The target is the periplasmic heavy metal sensor from a Deltaproteobacteria bacterium.

Target sequence: MKKYLWSIIIVLFLFTKVAISEPYIKQKRFKDFETLRILRLTQELELSEEEMRKVIPVFQKYSEERRLLLFEYRKALRELEESLQKESKGDILMNRILQVETCMKKLDKNRWNEWEEIKALLPIQKQARYLLFQDMFFREILRFHKQ

Starting antibody Fv, numbered sequentially along each chain: VH: DVQLQESGPSLVKPSQTLSLTCSVTGDSISRDEWSWIRKFPGNRLEYMGYVDLDGNAYYNPSLKSRISITRDTSKNQYYLDLNSVTTEDTATYYCANDGLDYWGQGTLVTVSA VL: DIVLTQSPATLSVTPGNSVSLSCRASQSIHFLLHWYQQKSHESPRLLIKAASVRDSGIPSRFSGSGSGTDFTLSINSVETEDFGMYFCQQSLEDIYTFGGGTKLEIK

Structure prediction before any mutation:
Amino acid sequence: MKKYLWSIIIVLFLFTKVAISEPYIKQKRFKDFETLRILRLTQELELSEEEMRKVIPVFQKYSEERRLLLFEYRKALRELEESLQKESKGDILMNRILQVETCMKKLDKNRWNEWEEIKALLPIQKQARYLLFQDMFFREILRFHKQ
Amino acid sequence: DVQLQESGPSLVKPSQTLSLTCSVTGDSISRDEWSWIRKFPGNRLEYMGYVDLDGNAYYNPSLKSRISITRDTSKNQYYLDLNSVTTEDTATYYCANDGLDYWGQGTLVTVSA
Amino acid sequence: DIVLTQSPATLSVTPGNSVSLSCRASQSIHFLLHWYQQKSHESPRLLIKAASVRDSGIPSRFSGSGSGTDFTLSINSVETEDFGMYFCQQSLEDIYTFGGGTKLEIK
């Protein structure tokens, strides 16, 4: 029981880091950072050629979907901000809030689905390395944007 | 699967507006950002500007007052207008996606009296 | 205002030999450097993205290295189809810039 709770806590923290850092990636730079993430993942996890053939298409599929979801999320936030500045009625604000919530749920689902497919393709030791790599990589994104 | 094709005049007179169309097939232009690039005689490439996912345009400062980039998602096309052209605007014009991994074939535009 | 300086301007090579092309940025662009090939009468073709990642379908004889300000495109065992222009491009700023190009020609 405790070890499953600890694993859930670790996964939540890693996805929190992704959720915090990904909105800082400009739309125009998202593909470049995802290209770097794939390169570093294959190197730091020491992926075999067979593992790379299986894993890279999964990353590309979920990265493309997430690129568009992040655009929708930023747009939903801009529309919410505009509605606050216009002092919009409560019905309008509630709709804007629901749009943001929907985008957050879609982003979380995308990240979980990516993880589930990657997990199925990797041995347990590389699954663990993947989770730690994700935290380290997205911390670098946060530091990059502060410079 | 994504293909881009430039179309427009090959000859434009000085002081006129150069207008080009990029037709995109194989994907919706609402799913990416789209660029115009030109290549001068002598092999110098210049990034002219782009239109983002919302349809907002961003321009090279060297062209700021003369350039307009727009799109029409219903036609799956985006456009370049370059005003007040001179012979120095003679170049091959390319359309491309954001990552510059898909390019049109290019169209040579000559500005001459 | 990021300037990319490519050298040499022209590089003559006998097919089968290996070459390296240089691109230097006026300020750090981290890994945000990309390489293109343009043959006569063709559009530019993406070769290397993010300094070192080959684009899909690019032969393994092409490789990229470097970060920060100094970048290299290497071509092992040049083939006759490789002759043409090579450009670097930065994507750190939203308005991209290109290097002046290196012409690879037969010796």
């Amino acid at each position: 029981m405790k070890k499953y709770l600890w694993s859930i806590i670790i996964v939540l923290f890693l996805f929190t880091k992704v959720a915090i850092s990904e909105p800082y990636i400009k739309q125009k730079r998202f593909k470049d950072f995802e290209t770097l993430r794939i390169l570093r993942l294959t190197q730091e996890l020491e992926l075999s050629e067979e593992e790379m053939r299986k894993v890279i298409p999964v990353f590309q599929k979920y990265s493309e979907e997430r690129r568009l979801l992040l655009f929708e999320y930023r747009k939903a936030l801009r529309e919410l901000e505009e509605s606050l500045q216009k002092e919009s009625k409560g019905d309008i604000l509630m709709n804007r809030i629901l749009q943001v919530e929907t985008c957050m749920k879609k982003l979380d689902k995308n990240r979980w689905n990516e993880w589930e497919e990657i997990k199925a393709l990797l041995p347990i030791q590389k699954q663990a390395r993947y989770l730690l790599f994700q935290d380290m990589f997205f911390r670098e994104i946060l530091r990059f944007h502060k410079q | 699967d994504v293909q881009l094709q430039e179309s427009g005049p090959s000859l434009v007179k000085p002081s006129q507006t150069l207008s080009l169309t990029c037709s995109v097939t194989g994907d919706s232009i609402s799913r990416d950002e789209w660029s115009w690039i030109r290549k001068f005689p002598g092999n110098r490439l210049e990034y002219m500007g782009y239109v983002d996912l919302d349809g907002n345009a961003y321009y090279n400062p060297s062209l700021k007052s003369r350039i307009s980039i727009t799109r029409d998602t219903s036609k799956n096309q985006y456009y370049l207008d370059l005003n007040s052209v001179t012979t120095e605007d003679t170049a091959t014009y390319y359309c491309a996606n954001d990552g510059l991994d898909y390019w049109g074939q290019g169209t040579l535009v000559t500005v001459s009296a | 205002d990021i300037v990319l300086t490519q050298s040499p301007a022209t590089l003559s090579v006998t097919p089968g030999n290996s070459v390296s092309l240089s691109c230097r940025a006026s300020q750090s662009i981290h890994f945000l450097l990309h390489w293109y090939q343009q043959k006569s009468h063709e559009s530019p073709r993406l070769l290397i993205k993010a300094a070192s990642v080959r684009d899909s379908g690019i032969p393994s004889r092409f490789s990229g290295s470097g970060s920060g300000t100094d970048f290299t495109l290497s071509i092992n065992s040049v083939e006759t189809e490789d002759f043409g222009m090579y450009f670097c491009q930065q994507s750190l700023e939203d308005i991209y810039t290109f290097g002046g190009g290196t012409k690879l020609e037969i010796k």

All structures and outcomes here are computed, and none has been measured in an experiment.

Do heavy-chain R31K, Y50N and L53V, with light-chain L32A, weaken binding? Yes, the prediction is far worse. In the starting design, heavy-chain R31 meets target R67 and L68, Y50 rests against target K28, and L53 against target Q27 and F71. Light-chain L32 touches target D32. Smaller side chains may leave gaps, but the mutant has no reliable modelled placement, so the cause stays open.

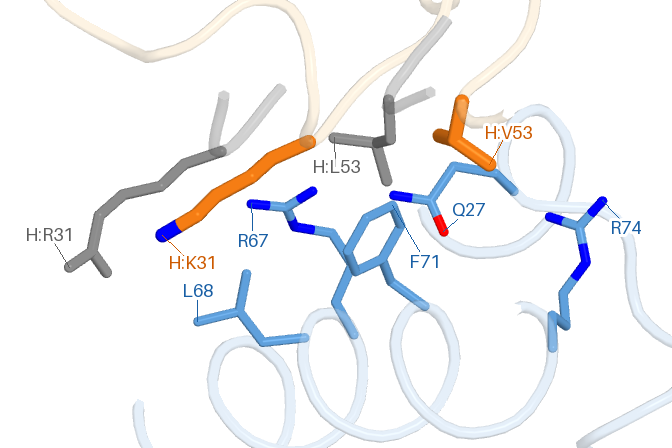
Heavy-chain R31K and L53V near target Q27, R67, L68 and F71, with old side chains gray, new ones orange and target residues blue. Here and below, any dashes link polar atoms that lie close in one sampled model; a bond that most other predictions lack is treated as absent in the text.

Is heavy-chain D54E likely to strengthen binding? Yes, a large gain is predicted, and this becomes the best design so far. In CDR-H2, aspartate lies against target F71 and forms salt bridges with target K75 and R78. Glutamate keeps F71 and R78 but gives up K75. Its extra methylene may let the charge meet R78 more comfortably, though the contacts alone don't explain so large a gain.

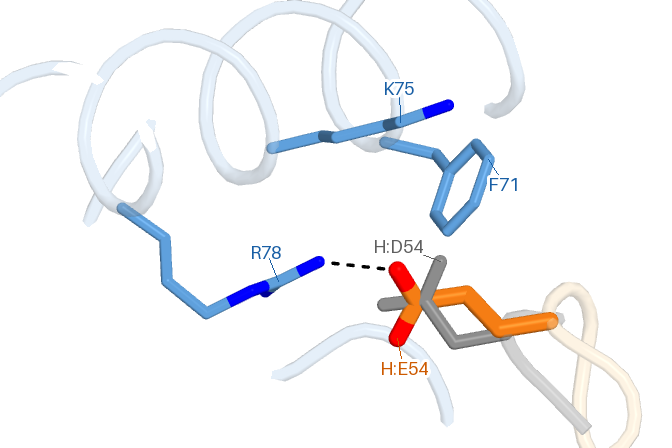
Heavy-chain D54E beside target F71, K75 and R78.

Would you expect heavy-chain D32G and light-chain Y96H to help this binder engage the target? No, they should hinder it badly. Heavy-chain D32 pairs with target K31, while light-chain Y96 lies along target K28 and hydrogen-bonds to it. Glycine removes the charge and histidine shortens the ring's reach. Either could matter, and the mutant's position is too uncertain to tell.

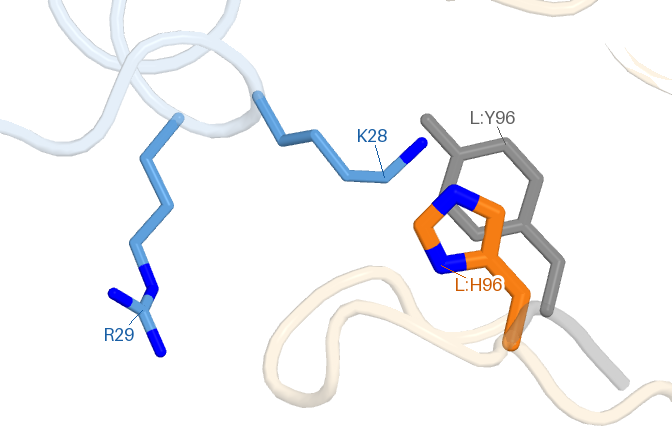
Light-chain Y96H beside target K28 and R29.

Do heavy-chain R31W and Y50D render the binder less effective? Yes, it is predicted to be much less effective, with no convincing fit. Tryptophan puts a rigid ring where a flexible arginine lay against target L68. Aspartate might seem a good partner for target K28, but it removes the aromatic surface that the lysine rested on.

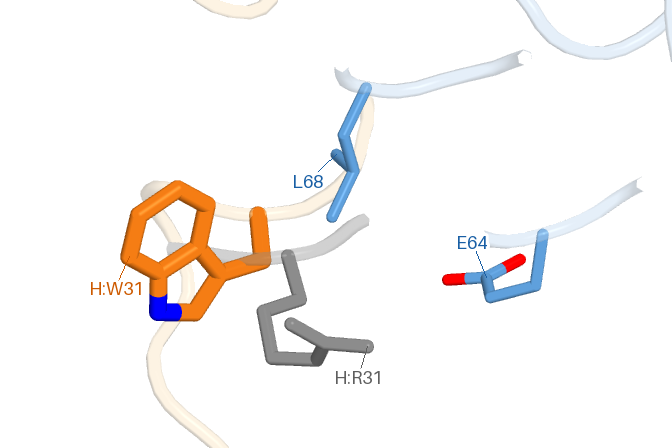
Heavy-chain R31W near target E64 and L68.

Do light-chain A50V and L92F weaken binding? No, they are predicted to strengthen it, and both join the best design so far. In CDR-L2, valine keeps alanine's contact with target T35 and also reaches target D32. In CDR-L3, phenylalanine preserves the backbone hydrogen bond to target R29 and adds contact with target F144. Both plausibly fill spare room, though their contributions can't be separated.

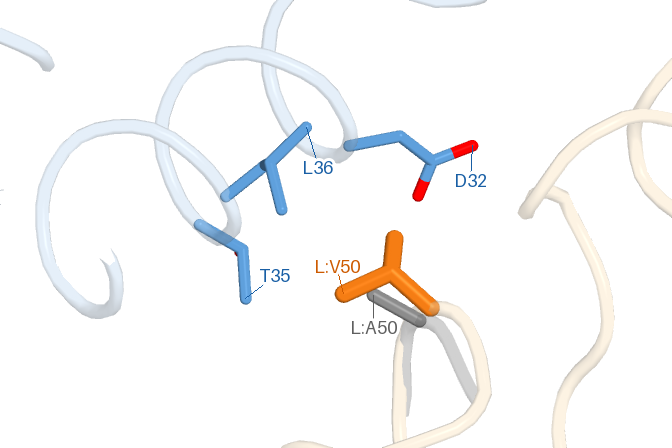
Light-chain A50V beside target D32, T35 and L36.

Are heavy-chain R31P, Y50H and L53Y, with light-chain L32R, likely to strengthen binding? No, they probably weaken it greatly, and no dependable complex emerges. Proline constrains the backbone that bonds to target R67, histidine offers target K28 a smaller ring, and tyrosine adds bulk beside target F71. Light-chain L32 sits among target R29, D32 and F144, where an arginine could face repulsion from R29.

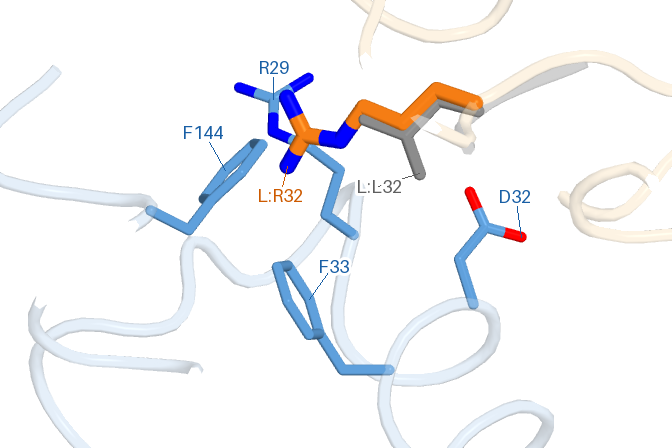
Light-chain L32R, laid onto the earlier design's pose, near target R29, D32, F33 and F144.

Would you expect heavy-chain D98N and light-chain D94E to help engagement? No, predicted engagement seems unaffected, and neither is kept. Neutral asparagine in CDR-H3 loses the salt bridge to target K28. Light-chain E94 trades aspartate's salt bridges with target K26 and R29 for a backbone hydrogen bond to K26. Meanwhile, K28 finds new partners in the heavy-chain G99 backbone and light-chain H34, which may offset the losses.

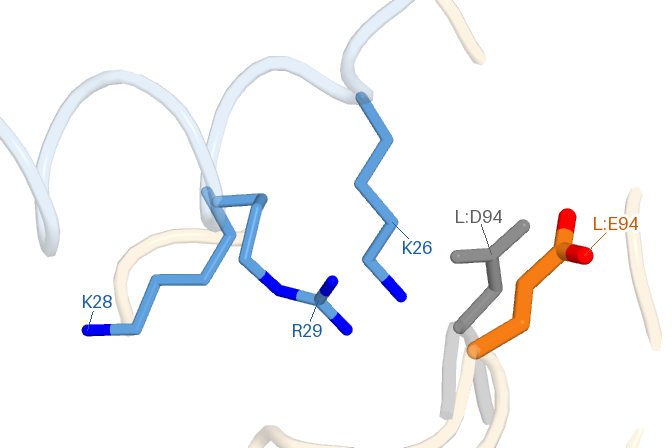
Light-chain D94E beside target K26, K28 and R29.

Does combining heavy-chain Y50W with light-chain F31I, K49L and V50L render the binder less effective? Yes, far less effective in the prediction. Tryptophan enlarges the ring beside target K28. On the light chain, F31 touches target F33 and L36, while K49 and V50 meet target T35. Nonpolar replacements may simply be the wrong shape here, but without a trustworthy structure that remains a guess.

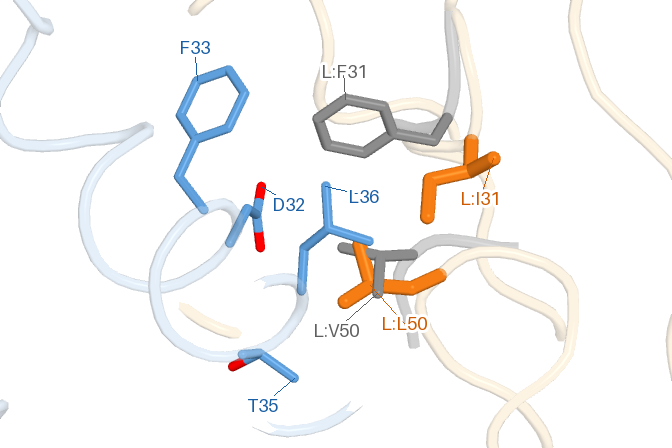
Light-chain V50L and F31I near target D32, F33, T35 and L36.

Does light-chain F31Y weaken binding? No, computed binding looks unaffected, and phenylalanine stays. The CDR-L1 tyrosine still touches target L36 but loses target F33. This suggests that the F33 contact contributes little and that the added hydroxyl has nothing useful to do.

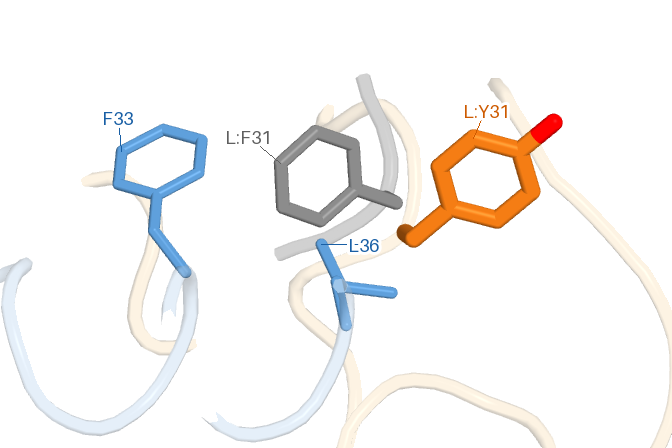
Light-chain F31Y beside target F33 and L36.

Are light-chain H30L and F92L likely to strengthen binding? No, they probably weaken it. Leucine at position 30 still touches target F144 but cannot make histidine's hydrogen bond to target Q147. Leucine at 92 keeps the backbone bond to target R29 and loses F144. Either loss could account for the decline.

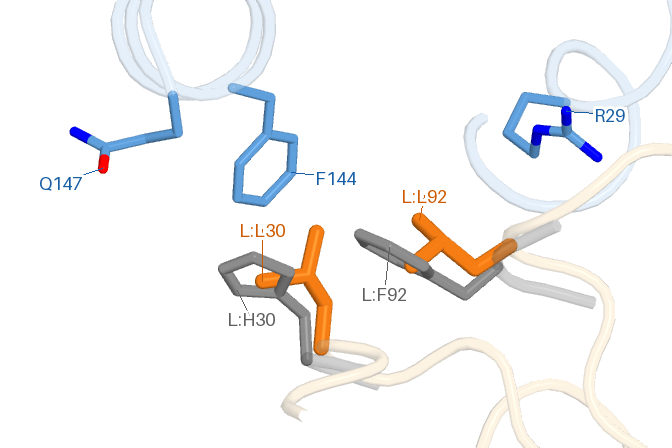
Light-chain F92L and H30L near target R29, F144 and Q147.

Would you expect light-chain H30K and Y96L to help engagement? No, the modelled result is about the same, so the best design so far stands. Lysine lies against target F144 and Q147 and swaps the Q147 hydrogen bond for one to the F144 backbone. Leucine loses tyrosine's hold on target K28, while heavy-chain D98 gains a backbone hydrogen bond to target K31. Gains and losses may cancel.

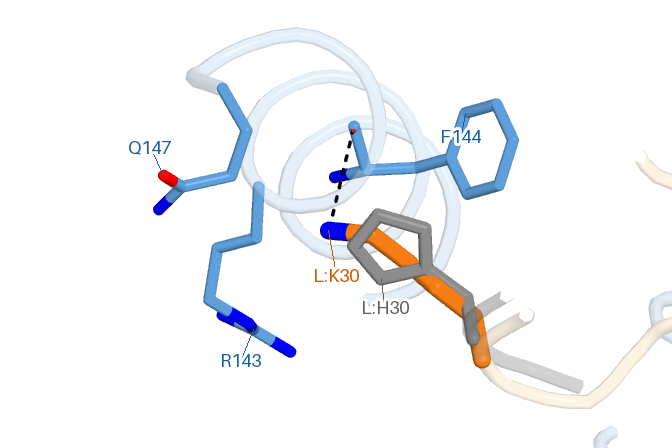
Light-chain H30K beside target R143, F144 and Q147.

Do heavy-chain Y50R and light-chain S52D render the binder less effective? Yes, it is predicted to be less effective. Where tyrosine supported target K28, arginine brings a positive charge close to target K26. Salt bridges from heavy-chain E33 and D98 to K28 disappear, as does the one from light-chain D94 to target R29. Light-chain position 52 only grazes target L39 either way, so charge repulsion from the arginine is the likelier explanation.

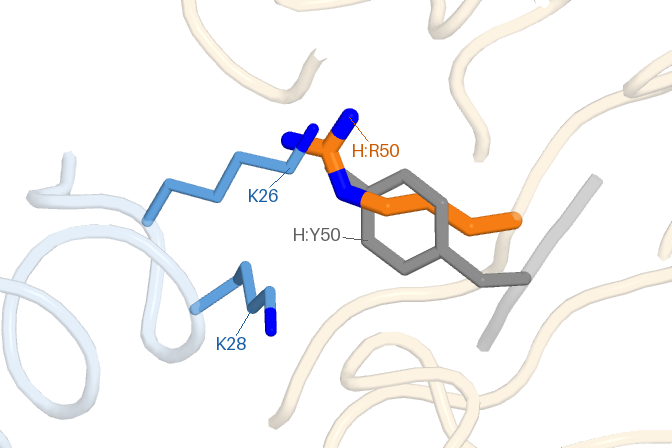
Heavy-chain Y50R beside target K26 and K28.

Do heavy-chain D32Y and Y50F, with light-chain H30K and D94E, weaken binding? No, predicted binding improves, and all four enter the best design so far. Heavy-chain Y32 gives up salt bridges to target K31 and R67 and lies against R67 instead. Heavy-chain F50 switches from target K28 to Y24 and K26. Light-chain E94 also meets that pair, exchanging its salt bridges for a backbone hydrogen bond to K26, and heavy-chain E33 now hydrogen-bonds to target Y24 and Q27. Light-chain K30 keeps target F144 but lacks the bond to Q147. A closer fit around the target's Y24 loop may outweigh the lost charge pairs, though no single replacement can take the credit.

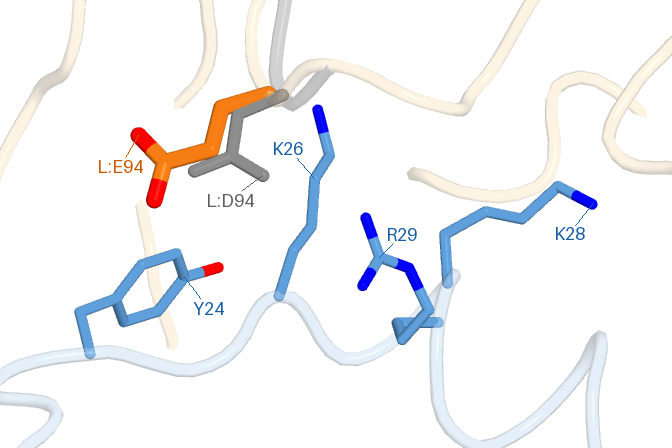
Light-chain D94E beside target Y24, K26, K28 and R29.

Are heavy-chain R31L, Y32F and D52G, with light-chain L32F, likely to strengthen binding? No, a large loss is predicted. Heavy-chain L31 retains the backbone bond to target R67 but loses arginine's salt bridge with target E64 and its contact with L68. Heavy-chain F32 still meets R67, while G52 hardly reaches target Y24. Light-chain F32 trades target R29 for F33, and light-chain H34 loses its hydrogen bond to target K28. The damage may be spread across both chains.

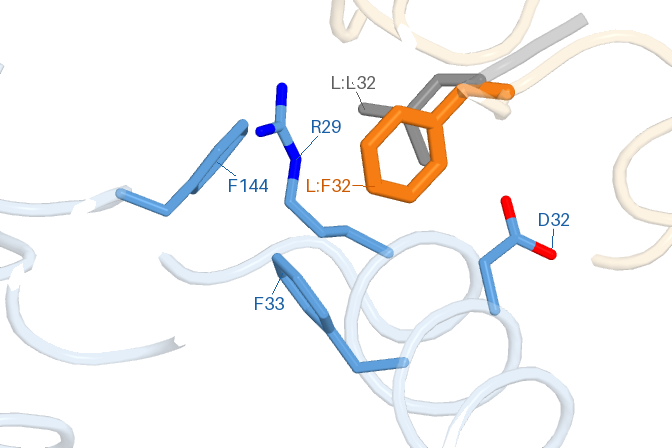
Light-chain L32F among target R29, D32, F33 and F144.

Would you expect heavy-chain R31W and E54V, with light-chain L32I and S91R, to help engagement? No, they should hinder it severely, and the mutant cannot be placed reliably. The heavy-chain replacements remove the charges that pair with target E64 and R78. On the light chain, isoleucine reshapes the contact with target R29, D32 and F144. Arginine displaces a small serine that hydrogen-bonds to target D32, and could crowd that spot.

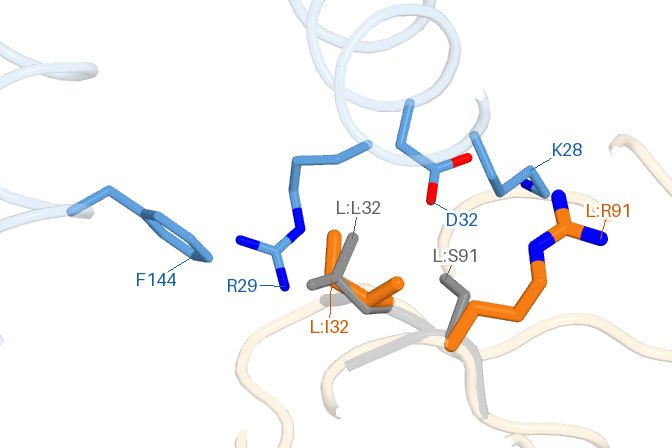
Light-chain S91R and L32I, laid onto the earlier design's pose, near target K28, R29, D32 and F144.

The best design overall carries heavy-chain D32Y, Y50F and D54E with light-chain H30K, A50V, L92F and D94E. It is predicted to bind far better than the starting design, with a confidently modelled interface.

Its sequence: VH: DVQLQESGPSLVKPSQTLSLTCSVTGDSISRYEWSWIRKFPGNRLEYMGFVDLEGNAYYNPSLKSRISITRDTSKNQYYLDLNSVTTEDTATYYCANDGLDYWGQGTLVTVSA VL: DIVLTQSPATLSVTPGNSVSLSCRASQSIKFLLHWYQQKSHESPRLLIKVASVRDSGIPSRFSGSGSGTDFTLSINSVETEDFGMYFCQQSFEEIYTFGGGTKLEIK

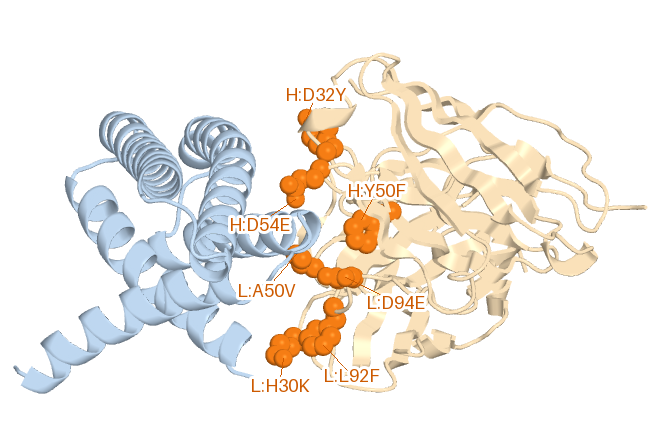
The whole final complex, with the target pale blue, the binder pale orange and side chains that differ from the start as orange spheres.

So what does this target want from a binder? Most clearly, the predictions favor glutamate at heavy-chain 54, lying against target F71 and pairing with R78. It is the only improvement traced to a single replacement. Nearby, they favor arginine at heavy-chain 31 for target E64 and L68, with tyrosine at 32 against R67.

Around target Y24 to K28, the favored mix is aromatic and acidic: heavy-chain F50, E33 and D52, with light-chain E94. Close fit and hydrogen bonds appear able to stand in for salt bridges here. Along target R29 to T35 and at F144, the predictions favor nonpolar light-chain L32, V50 and F92, with a small polar S91 bonding to target D32.

They argue against added positive charge near target K26, and against replacing heavy-chain R31, light-chain L32, or heavy-chain Y50 with anything tried other than phenylalanine. These warnings all come from mutants with several replacements, so they mark likely risks without isolating a cause.